Q: The target is a DUF2935 domain-containing protein from Cohnella luojiensis, possibly just one domain of it: MVVRFIESVIRSGSVISPTLYKEVLNLVKHCLDQSVQFIQFLQYLKQNSEPIKKNPTAIVVLNHIIRESEYFVGIAQTLLYSQR

The starting nanobody, numbered sequentially along its chain, is: EVQLQASGGGFVQPGGSLRLSCAASGYTRGLLFIGWFRQAPGKEREFVSAINTGSGGTTYYADSVKGRFTISRDNSKNTVYLQMNSLRAEDTATYYCAPAARRRDGGFYPAYNYWGQGTQVTVSS

Modelled complex:
Amino acid sequence: MVVRFIESVIRSGSVISPTLYKEVLNLVKHCLDQSVQFIQFLQYLKQNSEPIKKNPTAIVVLNHIIRESEYFVGIAQTLLYSQR
Amino acid sequence: EVQLQASGGGFVQPGGSLRLSCAASGYTRGLLFIGWFRQAPGKEREFVSAINTGSGGTTYYADSVKGRFTISRDNSKNTVYLQMNSLRAEDTATYYCAPAARRRDGGFYPAYNYWGQGTQVTVSS
Repeated sequence: MVVRFIESVIRSGSVISPTLYKEVLNLVKHCLDQSVQFIQFLQYLKQNSEPIKKNPTAIVVLNHIIRESEYFVGIAQTLLYSQR
Repeated sequence: EVQLQASGGGFVQPGGSLRLSCAASGYTRGLLFIGWFRQAPGKEREFVSAINTGSGGTTYYADSVKGRFTISRDNSKNTVYLQMNSLRAEDTATYYCAPAARRRDGGFYPAYNYWGQGTQVTVSS
């Protein structure tokens, strides 16, 4: 899970260089931006795709994926922007 | 990088109404939820309401404000509003808007550690 990997790298950060730490944070920021766009795209599909709207199983699966992605976004935002 | 500015607070009698504004500026691309939080003196900050910044604009409310408060968004102005109706003395607090994040239990917390000045809402006879 990406969140657990990111937490592990940050938790071990007491032994990594400031340069590598900065690069890891930039990667997390990129992943955050992509995750927000991904969530917005899935919500757009739920609202506008007739095959998806007519398929209850597809809606359940999309809702689950969206919820997990929203959780990741929150963790990433907290890790990136806490203690500012 | 994102800046959120709350405004619109004031004095109002019980049963009255106020509309708060939260203006967003700066980088908003990584911003999924904007939320309202409030803090009364001597109490912990608590969640009030949140809205998804994407298409569809799904809204969320704390149980204590459901049916009385309405959160909305103006697509053209990067502004989120909190319409507060049927105000009660227990709604007295400083209100803050912040990026919000969702917990697995469905609740919300502020995604950033830093808060602006907030806007005071006082409900008193």

A: All structures and binding changes here are computed rather than measured.

Q: The binder's Ser55, in CDR2, only grazes target Gln47. Would Ser55Thr help or hurt the interaction?

A: Neither, really, by prediction. Threonine brushes target Gln43, Tyr44 and Gln47, apparently too lightly for its extra methyl to matter. The starting design stays.

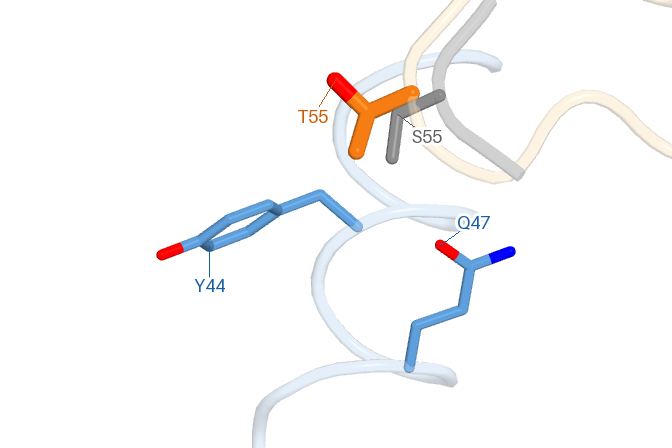
Ser55Thr beside target Tyr44 and Gln47, with the old side chain gray, the new one orange and target residues blue. These views use one predicted model apiece and draw its polar contacts as dashes; a bond that most other predictions lack is treated as absent in the text.

Q: The binder's Leu32 in CDR1 rests against target Val36, Ile39, Glu70 and Val73, while its Gly56 and Ala100 skim target Gln47 and Gln77 respectively. Does Leu32Arg+Gly56Gln+Ala100Asp push affinity up or down?

A: Far down, in the prediction, leaving no reliable pose. Putting a charge into a largely hydrophobic patch is a plausible cause, though no swap is isolated.

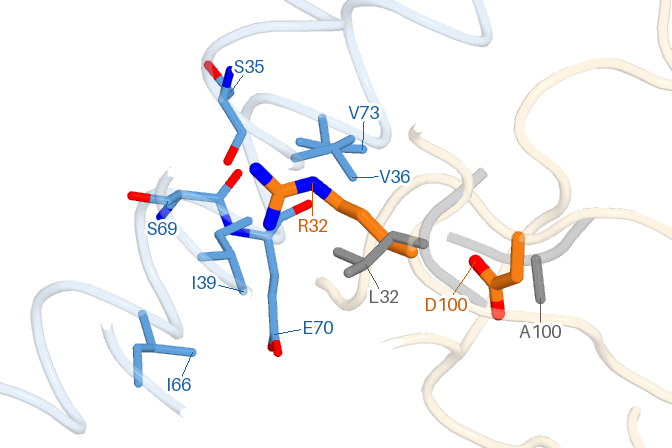
Leu32Arg and Ala100Asp, overlaid on the starting pose, with target residues including Val36, Ile39, Glu70 and Val73.

Q: The binder's Tyr27 hydrogen-bonds to target Asp33, its Arg29 brushes Val36 and Gln37, and its Asn52 brushes Gln43. Does Tyr27Met+Arg29Lys+Asn52Asp improve binding?

A: No, it's predicted to be roughly neutral and isn't kept. None of the new residues holds a steady contact, and other contacts reshuffle, with binder Gly30 losing its bond to target Gln77 and Tyr112 settling against that glutamine. The tyrosine's bond to Asp33 seems dispensable.

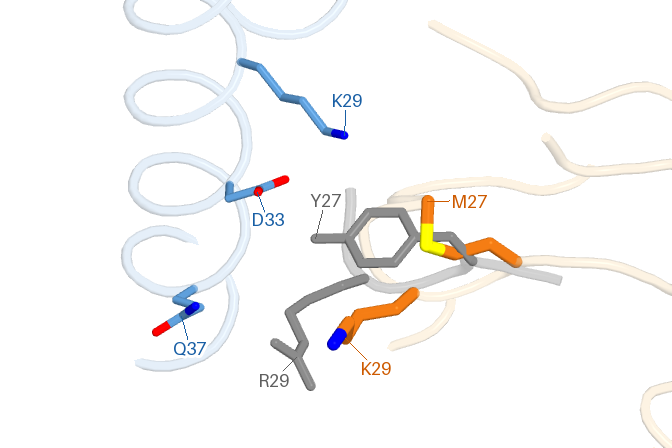
Arg29Lys and Tyr27Met near target Lys29, Asp33 and Gln37.

Q: The binder's Leu31 lightly touches target Val36 and Gln77, its Gly54 grazes Gln40, and its Ala111 sits against Gln77. In what direction, if any, would Leu31Tyr+Gly54Ser+Ala111Tyr move binding?

A: Sharply downward, the model says, and the mutant can't be placed with confidence. Two new rings may crowd target Gln77, but the serine could also contribute.

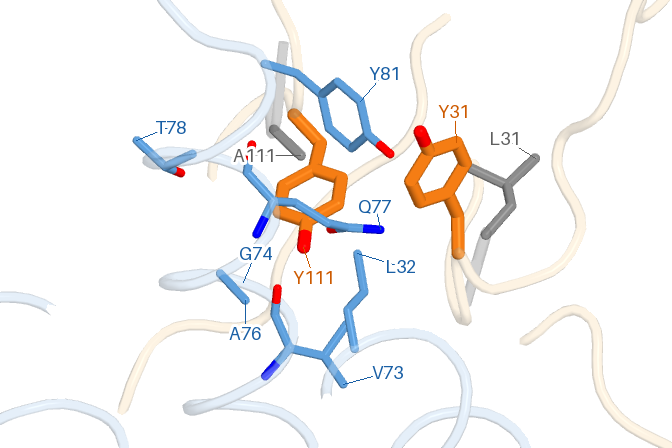
Ala111Tyr and Leu31Tyr, overlaid on the starting pose, with target residues including Val73, Gln77 and Tyr81.

Q: In CDR3, the binder's Tyr112 leans on target Tyr81. Would Tyr112Leu help or hurt?

A: It's predicted to hurt, and the pose becomes uncertain. Leucine is hydrophobic too, so the tyrosine's flat ring or its hydroxyl probably supplies something more specific.

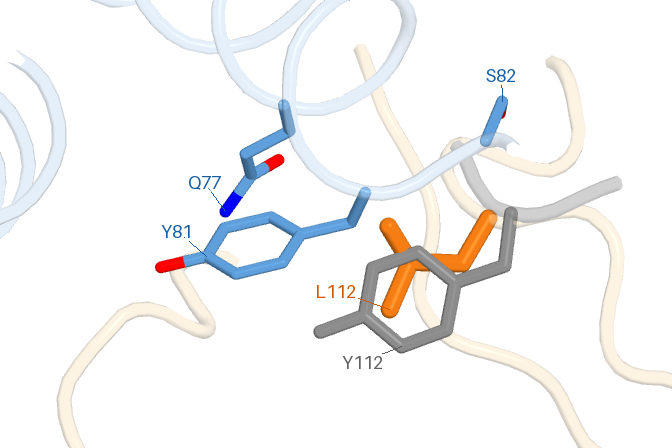
Tyr112Leu with target Gln77, Tyr81 and Ser82.

Q: The binder's Arg102, also in CDR3, forms a salt bridge with target Glu70 while lying near the like-charged Arg67. I'd welcome your opinion on whether Arg102Tyr pushes affinity up or down.

A: Down by a lot, as modelled, with no dependable pose. Tyrosine would relieve any repulsion but cannot make the salt bridge, which suggests the pairing with Glu70 matters more.

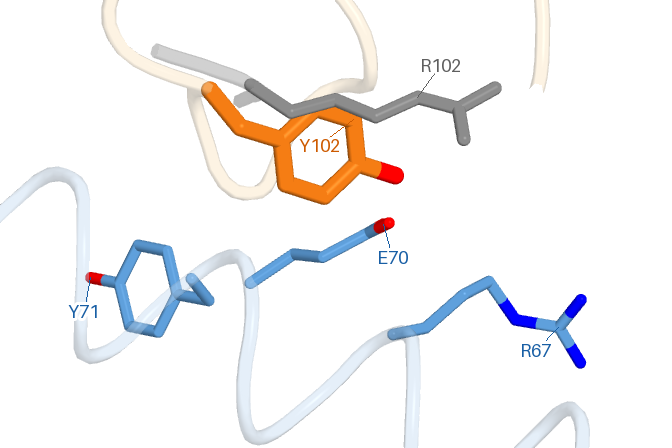
Arg102Tyr with target Arg67, Glu70 and Tyr71.

Q: The backbone of binder Gly30 hydrogen-bonds to target Gln77, Gly54 grazes the target's Gln40, and Tyr112 leans on its Tyr81. Does Gly30Pro+Gly54Glu+Tyr112Arg improve binding?

A: No, it makes predicted binding worse, and no clear pose emerges. Losing Tyr112 may be enough, given the leucine result, though proline could also distort CDR1.

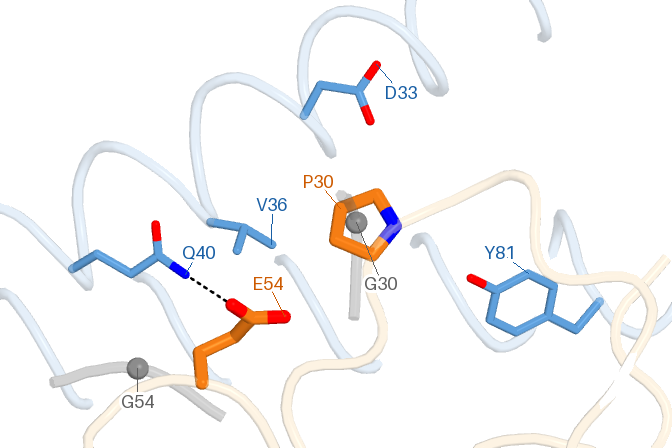
Gly30Pro and Gly54Glu with target Asp33, Val36, Gln40 and Tyr81.

Q: The binder's Arg104 makes a salt bridge with target Glu68 and lies against Tyr71. Which way, if any, would Arg104Gly move binding?

A: Steeply downward, by prediction, without a trustworthy pose. Glycine offers neither charge nor packing surface and may loosen CDR3; any of these could contribute.

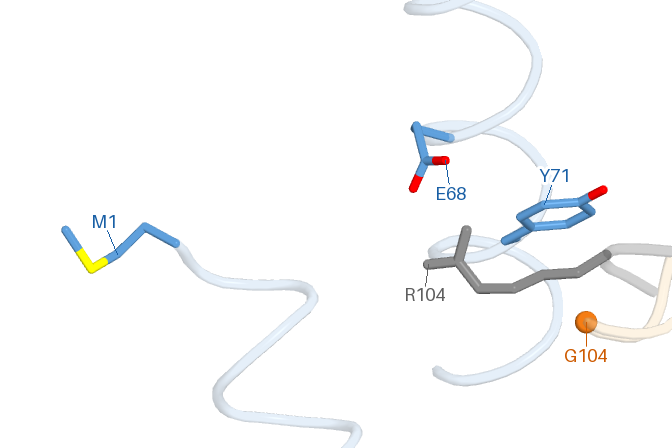
Arg104Gly with target Met1, Glu68 and Tyr71.

Q: Binder Gly30 bonds to target Gln77, Arg102 pairs with target Glu70, and Tyr114 has no lasting contact. Would Gly30Arg+Arg102Asp+Tyr114His help or hurt?

A: Hurt badly, the model says, leaving the placement unresolved. Aspartate would face Glu70 with the same charge, a likely cause, although the other swaps can't be cleared.

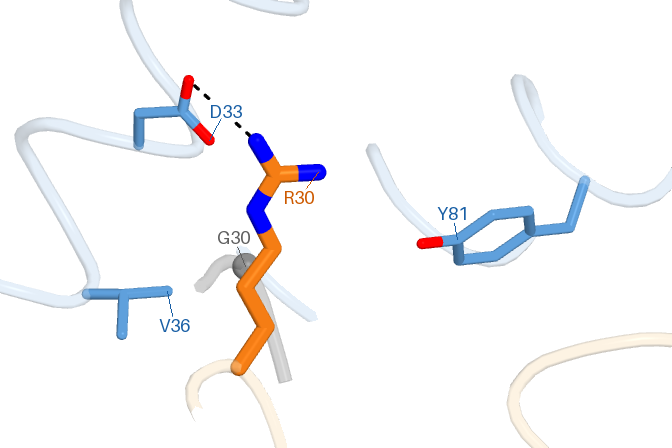
Gly30Arg with target Asp33, Val36 and Tyr81.

Q: Besides Gly30's bond to target Gln77, the binder's Phe33 rests on target Glu70 and its Asn52 brushes Gln43. Does Gly30Leu+Phe33Tyr+Asn52Leu push affinity up or down?

A: Up, as predicted, making this the best design so far. Leu30 keeps the backbone bond and nestles against target Lys29, Leu32 and Asp33. Tyr33 still rests on Glu70 and now hydrogen-bonds to it, while Leu52 lies against Gln43.

Elsewhere, binder Arg29 gains a salt bridge to target Asp33 and Thr53 bonds to target Gln40, though Ala101 and Tyr109 loosen from target Gly74. Added packing and a hydroxyl suited to a carboxylate probably help, but the credit belongs to the set.

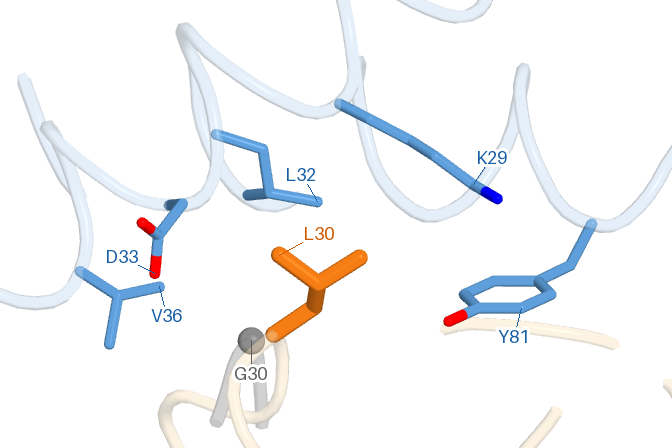
Gly30Leu with target Lys29, Leu32, Asp33, Val36 and Tyr81.

Q: In that design, the binder's Arg103 makes only glancing contact with target Arg67. Does Arg103Gly improve binding?

A: Yes, in the prediction, and it joins the previous three swaps in the best design so far. The backbone of Gly103 hydrogen-bonds to Arg67. Binder Thr58 and Tyr60 also gain contacts with target Gln43, and Tyr112 with target Gln77. Removing a positive charge near Arg67, and freeing the backbone, probably lets the loop settle closer.

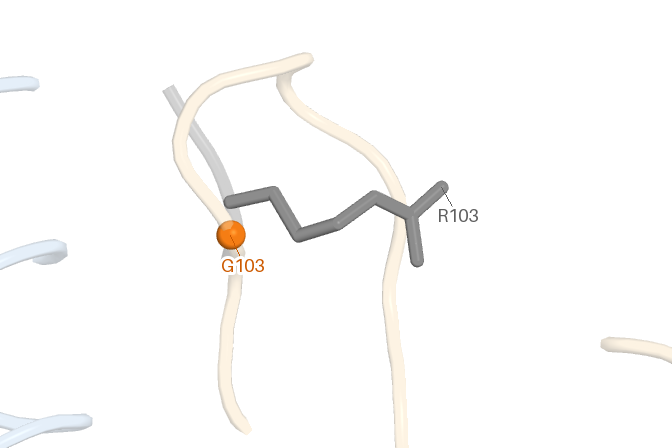
Arg103Gly, with no target residue near enough to be drawn.

Q: The binder's Gly56 in CDR2 now has no steady contact. In what direction, if any, would Gly56Pro move binding?

A: No direction; predicted binding stays put, so glycine remains. Proline fits against target Gln43, Tyr44 and Gln47, and the contacts don't explain why that brings no gain.

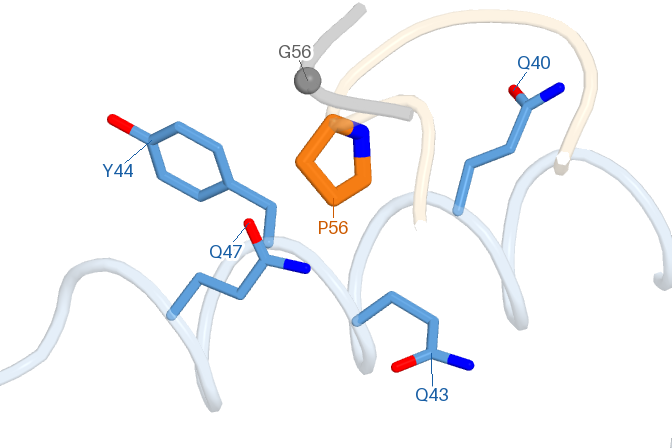
Gly56Pro with target Gln40, Gln43, Tyr44 and Gln47.

Q: Binder Leu52 lies against target Gln40 and Gln43, Thr58 touches target Gln43 and bonds to Gln47, and Arg102 pairs with target Glu70. Would Leu52Glu+Thr58Gln+Arg102Asn help or hurt?

A: Hurt greatly, as computed, with no credible pose. Losing the salt bridge fits the earlier results at 102, but the two CDR2 swaps may share the blame.

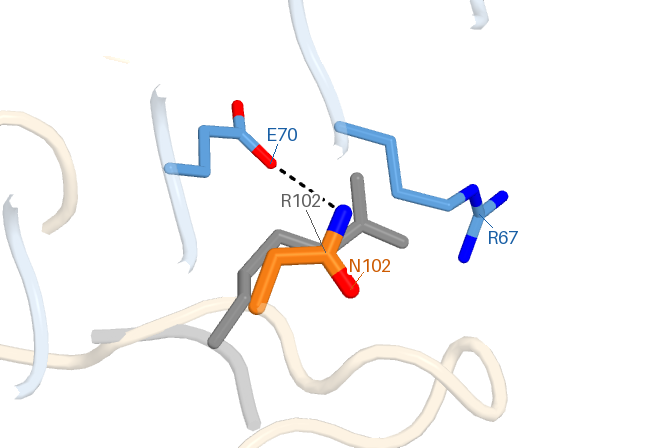
Arg102Asn with target Arg67 and Glu70.

Q: Binder Thr53 bonds to target Gln40 through backbone and side chain, Arg102 pairs with target Glu70, and Tyr112 now rests on target Gln77. Does Thr53Asn+Arg102Lys+Tyr112Lys push affinity up or down?

A: Far down, the model says. Lys102 keeps the salt bridge, Asn53 retains only the backbone bond, and Lys112 shifts to target Tyr81, where binder Pro99 and Ala111 gain contact and Asn113 loses it. Keeping the charge at 102 is evidently not enough here. The lost tyrosine, the lost bond or lysine's different shape could each be responsible.

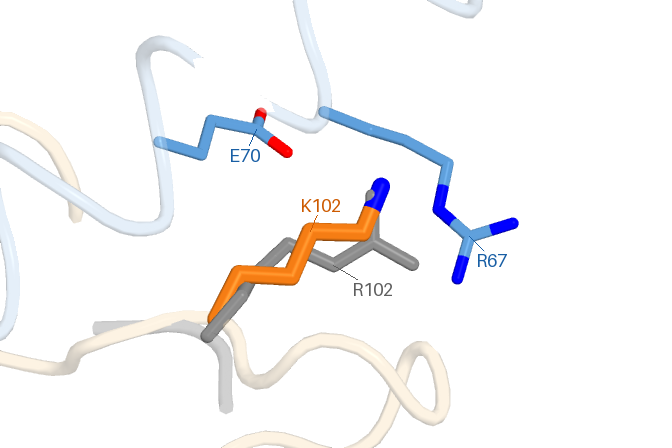
Arg102Lys with target Arg67 and Glu70.

Q: The binder's Ser55 and Gly56 have no stable contacts, and its Tyr109 just skims target Gly74. Does Ser55Gly+Gly56Pro+Tyr109Gln improve binding?

A: No, it's computed to be about neutral and isn't carried forward. Pro56 again meets target Gln43, Tyr44 and Gln47, Gly55 brushes Gln40, and Gln109 holds nothing steadily. Binder Leu30 gains contact with target Lys29, while Thr53 loses its backbone bond to target Gln40 and Asn113 leaves target Tyr81. Gains and losses may cancel.

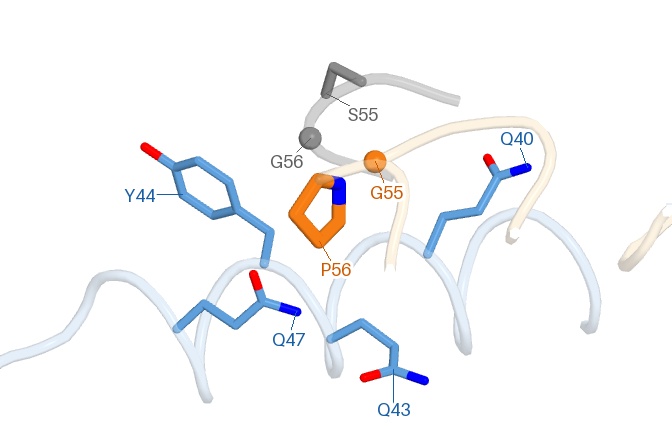
Gly56Pro and Ser55Gly with target Gln40, Gln43, Tyr44 and Gln47.

Q: Binder Gly54 grazes target Gln40, and Thr58 engages target Gln43 and Gln47. Arg104 rests on target Tyr71, its backbone now bonded to Arg67. Which way, if any, would Gly54Ser+Thr58Ser+Arg104Leu move binding?

A: Strongly downward, by prediction, and the pose is left in doubt. As with glycine at 104, losing arginine's reach and charge may be the cause, though Gly54Ser also appears in an earlier unfavorable mutant.

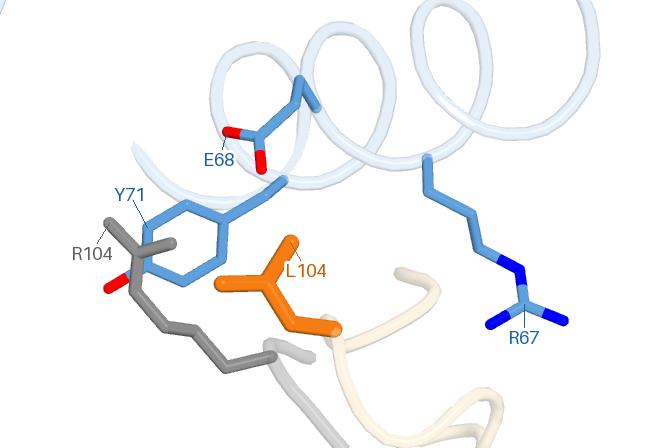
Arg104Leu with target Arg67, Glu68 and Tyr71.

Q: Which design comes out best overall?

A: The one carrying Gly30Leu+Phe33Tyr+Asn52Leu+Arg103Gly. It is predicted to bind far better than the start, with a moderately confident interface: EVQLQASGGGFVQPGGSLRLSCAASGYTRLLLYIGWFRQAPGKEREFVSAILTGSGGTTYYADSVKGRFTISRDNSKNTVYLQMNSLRAEDTATYYCAPAARGRDGGFYPAYNYWGQGTQVTVSS

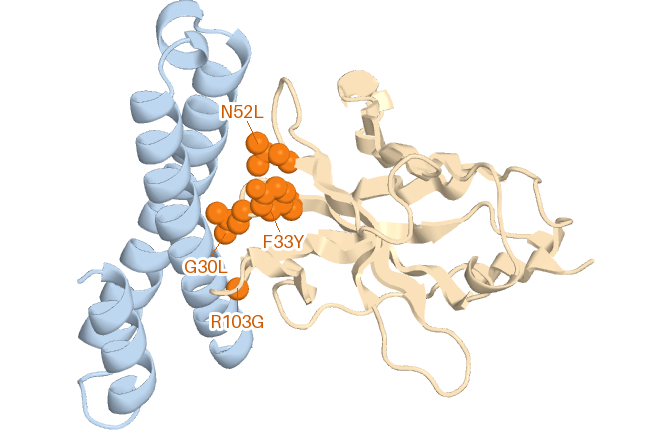
The final complex, with the target pale blue, the binder pale orange and the changed side chains as orange spheres.

Q: What does this target want from a binder?

A: The predictions favor CDR3 arginines at 102, paired with target Glu70, and at 104, lying on target Tyr71. Between them they favor glycine, whose backbone bonds to target Arg67, and farther along a tyrosine at 112, near target Gln77 and Tyr81. Single swaps support all four choices.

With less certainty, since the evidence comes from combined swaps, they favor a hydrophobic Leu32 against target Val36, Ile39 and Val73, added packing from binder Leu30 and Leu52, and Tyr33 bonding to target Glu70. Binder Thr53 and Thr58 supply hydrogen bonds to target Gln40 and Gln47, while positions 55 and 56 tolerate the swaps tried without benefit.

The predictions argue against replacing Arg102, Arg104 or Tyr112, and against a positive side chain at 103. More tentatively, they discourage charge at binder position 32, bulky rings at 31 and 111 together, and replacing Gly54.